Mutations in a minibinder against laminin subunit alpha lam-3

The binder covered a patch of β-strands and adjoining loops, with nonpolar side chains among polar and charged ones, on a laminin G-like domain of Caenorhabditis elegans laminin subunit alpha lam-3. All structures were computed, and each change in binding reflects how a prediction model rated the variant's interface, not a measurement.

Target sequence: DKIIGFPKPGYLITKGISIDNSSTFAFSFRTREENGTLVYQSSKLQKVSKRDSEDDGKGYIAFYLFRGYLVLHFGKDASSRKEVVTFRSSHPYNDGQVHAVFMERNGKIISVKVDDKEIGDSQSLSDETSVGTTSGRLILGGFSDDLKPPNNEIPITSFFIGCISDVFLNMKRVSLAPEKHNAQIGMC

Starting binder, a helical design of 64 residues: QLSLEELKKLFKSSDNPWLKEKYKYFEEFAKEIYDISDDRDRRAFRRFARYMLRFLLREYARLR

In silico complex, binder last:
Amino acid sequence: DKIIGFPKPGYLITKGISIDNSSTFAFSFRTREENGTLVYQSSKLQKVSKRDSEDDGKGYIAFYLFRGYLVLHFGKDASSRKEVVTFRSSHPYNDGQVHAVFMERNGKIISVKVDDKEIGDSQSLSDETSVGTTSGRLILGGFSDDLKPPNNEIPITSFFIGCISDVFLNMKRVSLAPEKHNAQIGMC
Amino acid sequence: QLSLEELKKLFKSSDNPWLKEKYKYFEEFAKEIYDISDDRDRRAFRRFARYMLRFLLREYARLR
Repeated sequence: DKIIGFPKPGYLITKGISIDNSSTFAFSFRTREENGTLVYQSSKLQKVSKRDSEDDGKGYIAFYLFRGYLVLHFGKDASSRKEVVTFRSSHPYNDGQVHAVFMERNGKIISVKVDDKEIGDSQSLSDETSVGTTSGRLILGGFSDDLKPPNNEIPITSFFIGCISDVFLNMKRVSLAPEKHNAQIGMC
Repeated sequence: QLSLEELKKLFKSSDNPWLKEKYKYFEEFAKEIYDISDDRDRRAFRRFARYMLRFLLREYARLR
């Protein structure tokens, strides 16, 4: 199946992605809950023996619901600089209907649409970033007790209850083969 | 503004080698999404497809 269900608090951790300077990232979701982690990746959550303590040039991406509103953070969170764009929807999406999220990166320019409508003006990164292939794992649905984002990266770490489907990077379906999980795969 | 069908026609009718090649990849992408029928909102599929074709046109324009 191409649908991942989170009927109870849970998570899925899988191979990381790279959102390079000419990329699209897309997924659909449905939920009736106000809060929840949809998609997250950051080098800060990896336990890689080779890449420890270095976060320069690494990026992170976080899609989550806060009080029903969709939030995206994307960019670098290096200690020496703070280069993150943030999108917050003005419309809540926890109405039980399927909503399609489409993120586009063209160089430094980031834009996000939900259901064919931009959720704010396009934003520019100060510097080019990369999220993915050098470090970090893709996380859906929530966080395990031993792998949570640092304080203040995102305001919540709530589990997502609902369905996530059709995750694509560019024209390729993202493989959701789990490396670690406690989520149920099911029908939505 | 162009509909998904108008976008598909634009790519299909192009003599440009780059656009033809990208449309081949798009067709594989479309099959992957379209053949998934259970619990899938067809509007979500059409949105992804339209967004991808528009993205390709913008990338083409940027590279030219």

Each candidate was made from the incumbent, the best design up to that point. Target residues are identified as such; all others belong to the binder.

1. The first candidate had phenylalanine in place of Tyr25, valine in place of Ile33, alanine in place of Asp39 and lysine in place of Arg47. Tyr25 had rested against target Met171 and Arg47 had formed a salt bridge with target Asp115; the others had no consistent contact. Predicted affinity was far lower, and the starting design stayed. The binder could not be placed reliably, leaving the cause unresolved.

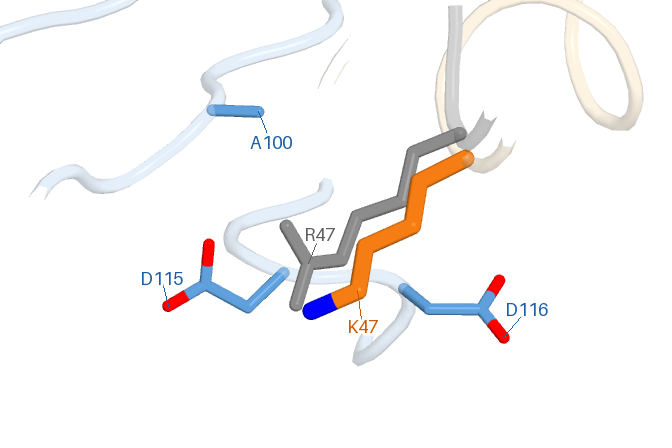
Lysine (orange) in place of Arg47 (gray), overlaid on the earlier design's pose, with target Ala100, Asp115 and Asp116 (blue). Only one of the repeated predictions is pictured each time, with dashes for its possible hydrogen bonds; the text counts only contacts that most of the models share.

2. Asparagine in place of Tyr25 removed the ring that lay against target Met171. The mutation was predicted to diminish binding and was dropped. No dependable pose emerged, but this design may have needed the ring's packing to steady helix 2.

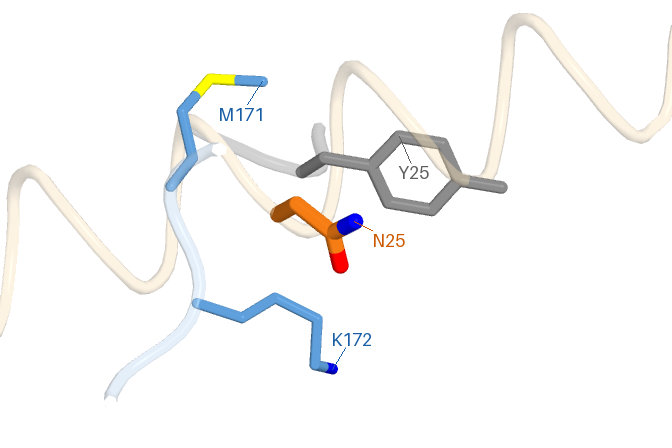
Asparagine in place of Tyr25, with target Met171 and Lys172.

3. Tyrosine in place of Arg40, which had no regular partner, accompanied methionine in place of Leu56, which touched target Met171. Predicted affinity was lower, so the incumbent remained. The modelled complex was too uncertain to implicate either mutation.

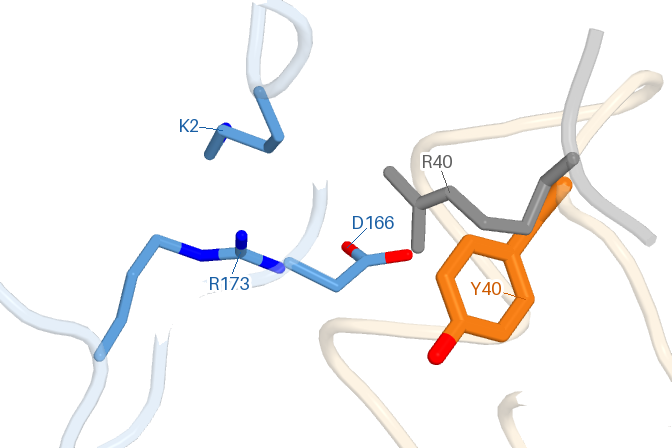
Tyrosine in place of Arg40, overlaid on the earlier pose, with target Lys2, Asp166 and Arg173.

4. Leucine was put in place of Phe29, whose ring on helix 2 met target Phe168 and Met171. This was predicted to diminish binding sharply and was not kept. The new contacts were uncertain; a smaller side chain perhaps left this particular interface with too little nonpolar packing.

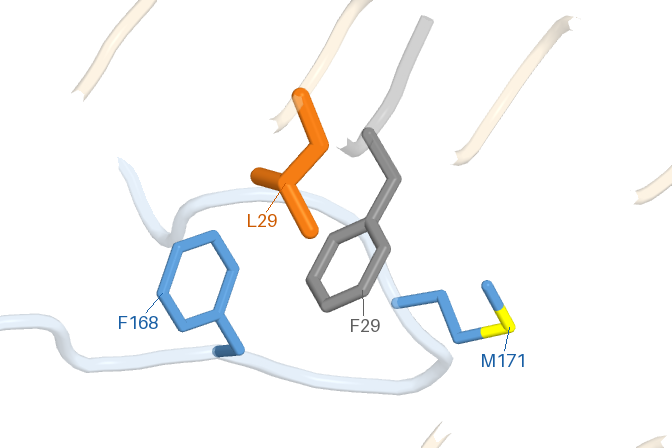
Leucine in place of Phe29, with target Phe168 and Met171.

5. This candidate carried valine in place of both Ile36 and Arg40, glutamate in place of Arg50 and aspartate in place of Phe55. Ile36 had grazed target Lys2 and Asp166, Arg40 had no steady contact, Arg50 had paired with target Asp116, and Phe55 had covered target Thr24 and Glu104. Predicted affinity was much lower, and the candidate was discarded. No reliable pose was found, although new carboxylates near target Asp116 and Glu104 would plausibly be repelled.

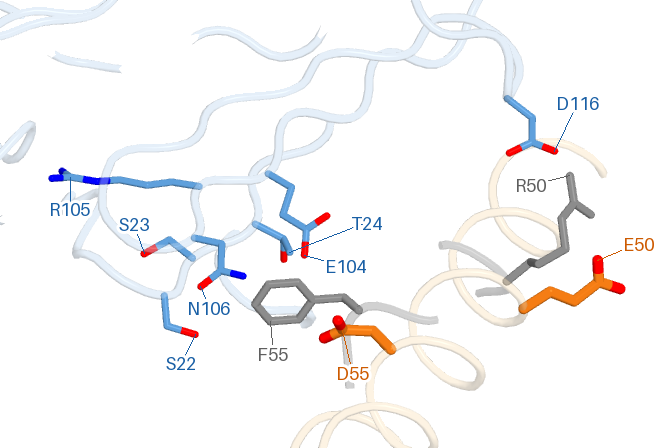
Aspartate in place of Phe55 and glutamate in place of Arg50, with target residues including Thr24, Glu104 and Asp116.

6. Isoleucine was tried in place of Phe48, which reached from helix 3 to target Ala26, Phe27, Ala100 and Asp166. The mutation was predicted to boost binding greatly, and the candidate became the incumbent. Ile48 kept these contacts except target Asp166, which now formed a salt bridge with Arg42. Trp18 also settled against target Ser22, whose backbone gained a hydrogen bond from Lys22. The compact, branched side chain probably suited the alanine-bearing strands better, letting both helices seat more closely.

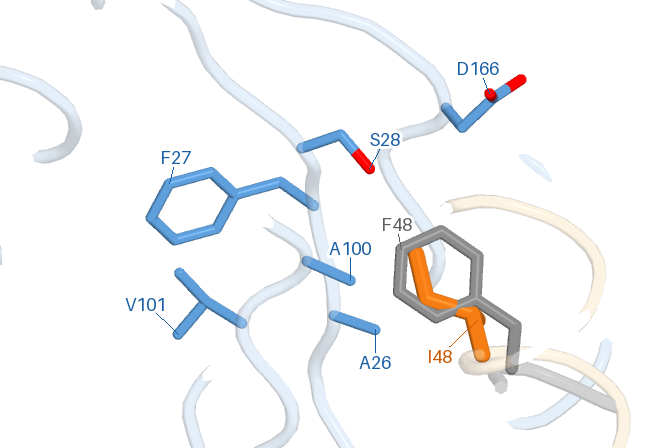
Isoleucine in place of Phe48, with target residues including Ala26, Phe27, Ala100 and Asp166.

7. Arginine in place of Trp18 was combined with asparagine in place of Tyr25. Trp18 had touched target Ser22, and Tyr25 target Met171 and Lys172. Predicted affinity was higher, and both mutations were carried forward. Asn25 kept the same neighbours, Arg18 had no consistent partner, Arg42 lost its bridge to target Asp166, and Tyr51 ceased packing against target Asp116. These contacts did not explain the gain. The contrast with candidate 2 could reflect either Arg18 or the Ile48 background.

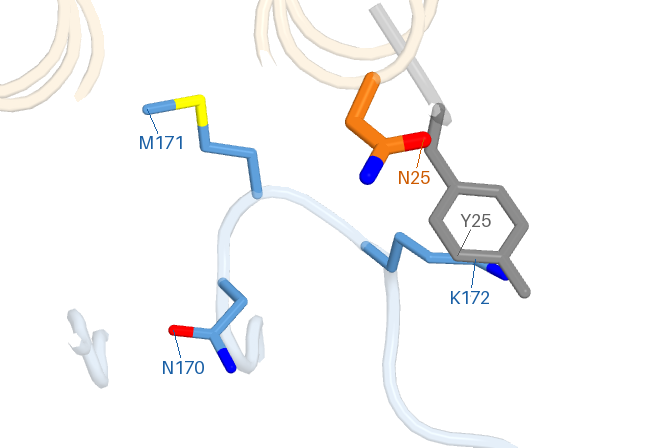
Asparagine in place of Tyr25, with target Asn170, Met171 and Lys172.

8. The mutations were glutamate in place of Arg40, leucine in place of Phe45, lysine in place of Arg47 and asparagine in place of Glu59. Arg40 had contacted target Gly96 and Val98, near target Arg30, and Phe45 had lain against target Asp166 and Phe168. Arg47 had engaged target Asp115 and Asp116, while Glu59 hydrogen-bonded to target Ser22. Together they were predicted to diminish binding severely, and the incumbent stood. The pose was unreliable; loss of the Phe45 ring was one possible cause, but it was not isolated.

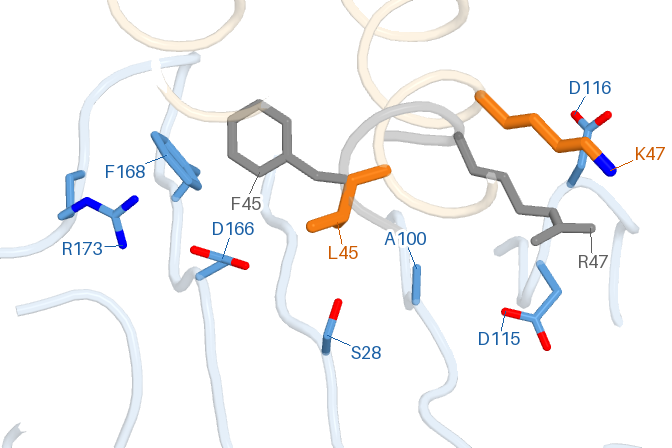
Leucine in place of Phe45 and lysine in place of Arg47, with target residues including Asp115, Asp116, Asp166 and Phe168.

9. Isoleucine in place of Phe26, a neighbour of target Met171, came with lysine in place of Glu32, which had a salt bridge to target Arg173. Predicted affinity was far lower, and neither was retained. Ile26 still touched target Met171, whereas Lys32 found no steady partner. Charge reversal beside a basic residue was a likely cause, though Ile26 may have contributed.

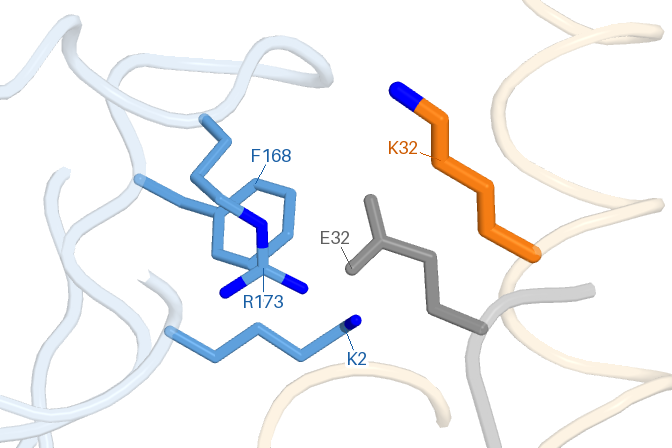
Lysine in place of Glu32, with target Lys2, Phe168 and Arg173.

10. This candidate had leucine in place of Lys22, tyrosine in place of Phe26, serine in place of Tyr51 and asparagine in place of Glu59. Lys22 had brushed target Ser22 and Met171, and Phe26 had touched that methionine. Tyr51 had covered target Phe102 and Lys113 and hydrogen-bonded to target Asp115 and Asp116, as Glu59 had to target Ser22. The set was predicted to boost binding and became the incumbent. Leu22 met target Asn170, Tyr26 retained target Met171, and Ser51 retained target Phe102 and Asp116. Asn59 hydrogen-bonded to target Ser22 and Asn106, and Arg18 to target Ser22 and Ser23, although Arg47 lost its bridge to target Asp116. The wider polar network may have helped, but no single mutation could be credited.

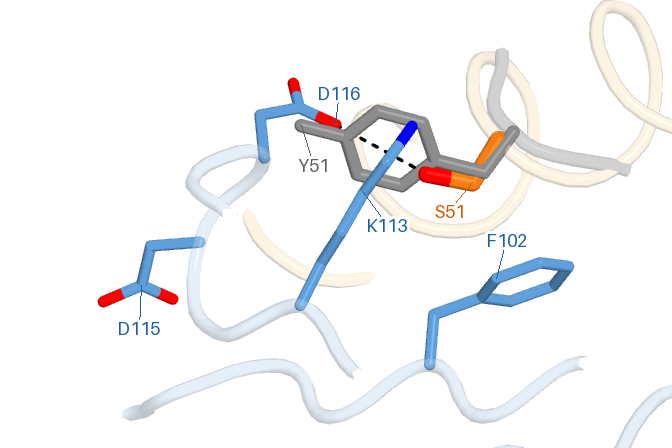
Serine in place of Tyr51, with target Phe102, Lys113, Asp115 and Asp116.

11. Next came arginine in place of Leu22, proline in place of Asp35, leucine in place of Arg40 and isoleucine in place of Met52. Leu22 had touched target Asn170, Asp35 had paired with target Lys2, Arg40 had met target Val98, and Met52 had spanned target Phe102, Phe168 and Met171. Predicted affinity was much lower, and the set was dropped. Arg22 added a hydrogen bond to the target Ser22 backbone, but Arg18 lost target Ser22 and Ser23, Pro35 and Leu40 lacked steady contacts, and Ile52 missed target Phe168. These losses, and perhaps distortion of helix 2 by proline, could all have contributed.

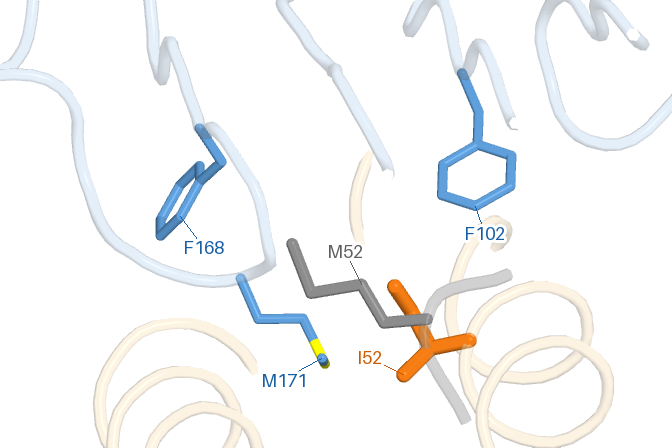
Isoleucine in place of Met52, with target Phe102, Phe168 and Met171.

12. Arginine was put in place of Ile36, a loop residue without a consistent contact. It was predicted to diminish binding and was not adopted. Arg36 formed a salt bridge with target Asp166 but approached target Lys2 and Arg173, while Arg40 left target Val98. Repulsion probably outweighed the new pairing.

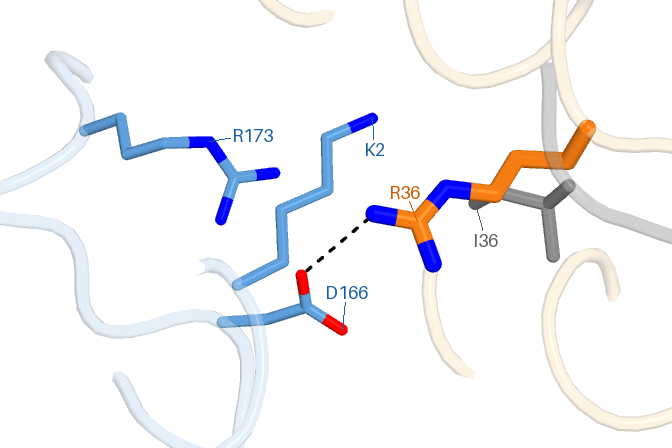
Arginine in place of Ile36, with target Lys2, Asp166 and Arg173.

13. Glutamate in place of Arg40 reversed a charge that lay against target Val98 and near target Arg30. Predicted affinity was essentially unchanged, and the incumbent stayed. Glu40 touched target Gln97 and Val98 and hydrogen-bonded to the latter's backbone. Charge at this position apparently mattered little.

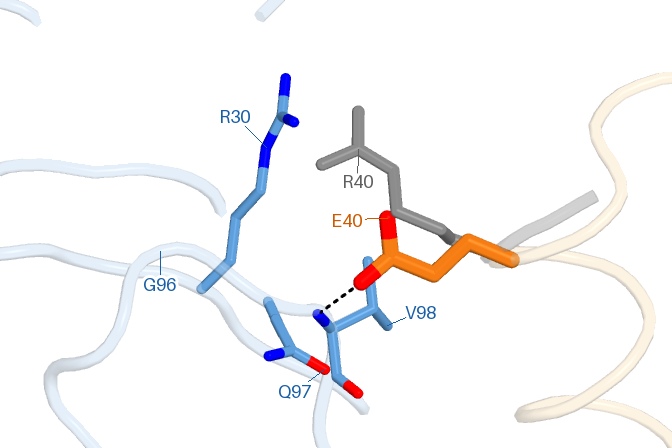
Glutamate in place of Arg40, with target Arg30, Gly96, Gln97 and Val98.

14. Methionine in place of Arg50, the salt-bridge partner of target Asp116, accompanied asparagine in place of Arg54, which lay near target Lys113. Predicted affinity was about the same, and neither was carried forward. Met50 only skimmed target Asp116, and Asn54 had no regular contact. Lost attraction may have offset relieved repulsion, or both may have been minor.

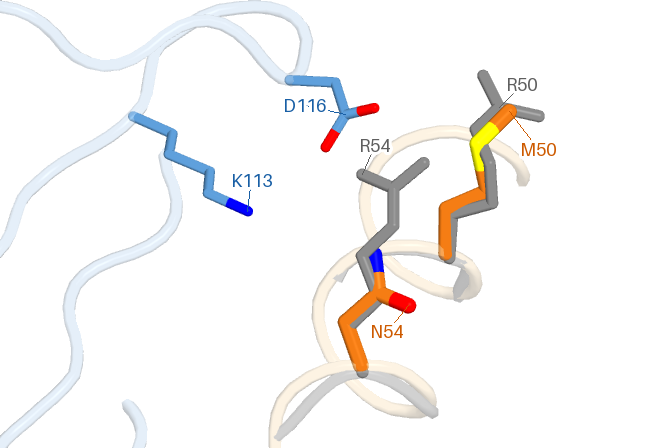
Asparagine in place of Arg54 and methionine in place of Arg50, with target Lys113 and Asp116.

15. Leucine was again tried in place of Phe29, which now touched target Phe168. Binding was predicted to remain similar, and Phe29 stayed. Leu29 reached target Phe168 and Met171. Elsewhere Arg47, Ile48 and Ser51 gained contacts while Tyr26 and Asn59 lost some. Unlike the starting design in candidate 4, this interface seemed able to compensate for the missing ring.

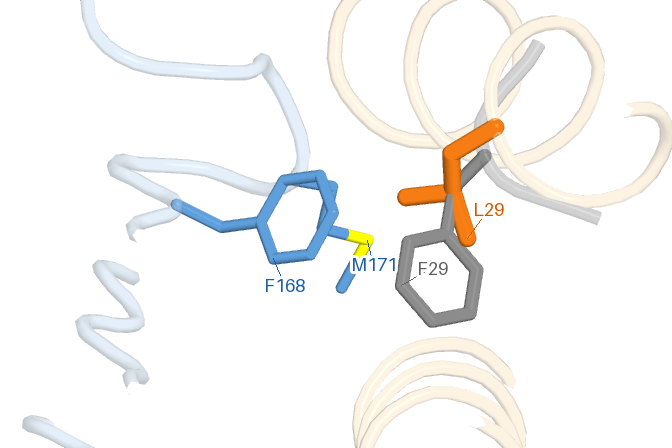
Leucine in place of Phe29, with target Phe168 and Met171.

16. Glutamine in place of Arg64 altered the C-terminal residue, which had no steady target contact. Predicted affinity held level, and the incumbent was retained. Gln64 was likewise unengaged, which probably explained the indifference.

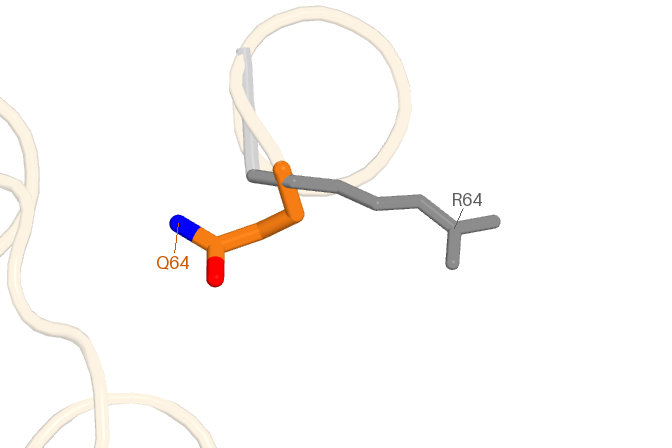
Glutamine in place of Arg64, with no target residue close enough to be drawn.

17. Lysine was put in place of Arg47, which lay along target Asp115 and Asp116 and formed a salt bridge with the former. Predicted affinity was comparable, and Arg47 stayed. Lys47 reproduced those contacts, suggesting that either cation served and that this mutation alone was unlikely to explain candidates 1 and 8.

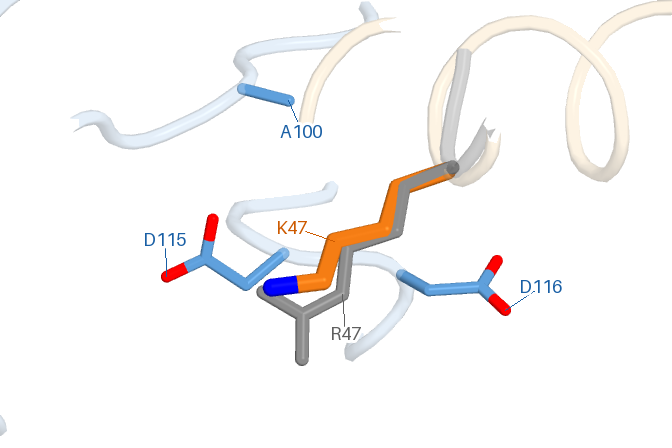
Lysine in place of Arg47, with target Ala100, Asp115 and Asp116.

The best design was candidate 10, with a confidently modelled interface and far higher predicted affinity than the start. Its accumulated mutations gave it Arg18, Leu22, Asn25, Tyr26, Ile48, Ser51 and Asn59.

Final sequence: QLSLEELKKLFKSSDNPRLKELYKNYEEFAKEIYDISDDRDRRAFRRIARSMLRFLLRNYARLR

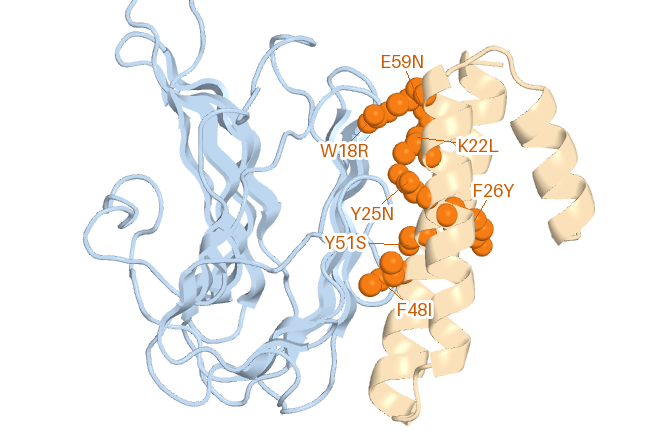
The whole final complex, with the target pale blue, the binder pale orange and side chains that differ from the start as orange spheres.

The predictions favored a nonpolar core on helix 3, most clearly isoleucine over phenylalanine at position 48, facing target Ala26 and Ala100. Phe45, Met52, Phe55 and Leu56 extended this core across target Thr24, Phe102, Phe168 and Met171, although none was tested alone. Helix 2 added an aromatic ring at 26 and a hydrophobe at 29, where leucine sufficed only in the improved interface. The favored combinations also included leucine at 22 and hydrogen-bonding side chains at 18, 25, 51 and 59.

Around the core, the predictions favored designs with acids at 32 and 35, facing target Lys2 and Arg173, and accepted either cation at 47, facing target Asp115. Positions 40, 50, 54 and 64 tolerated some substitution. They disfavored arginine at 36 and, on the weaker evidence of combined mutations, lysine at 32, proline at 35, smaller or branched replacements at 45 and 52, and acids facing target Glu104 and Asp116.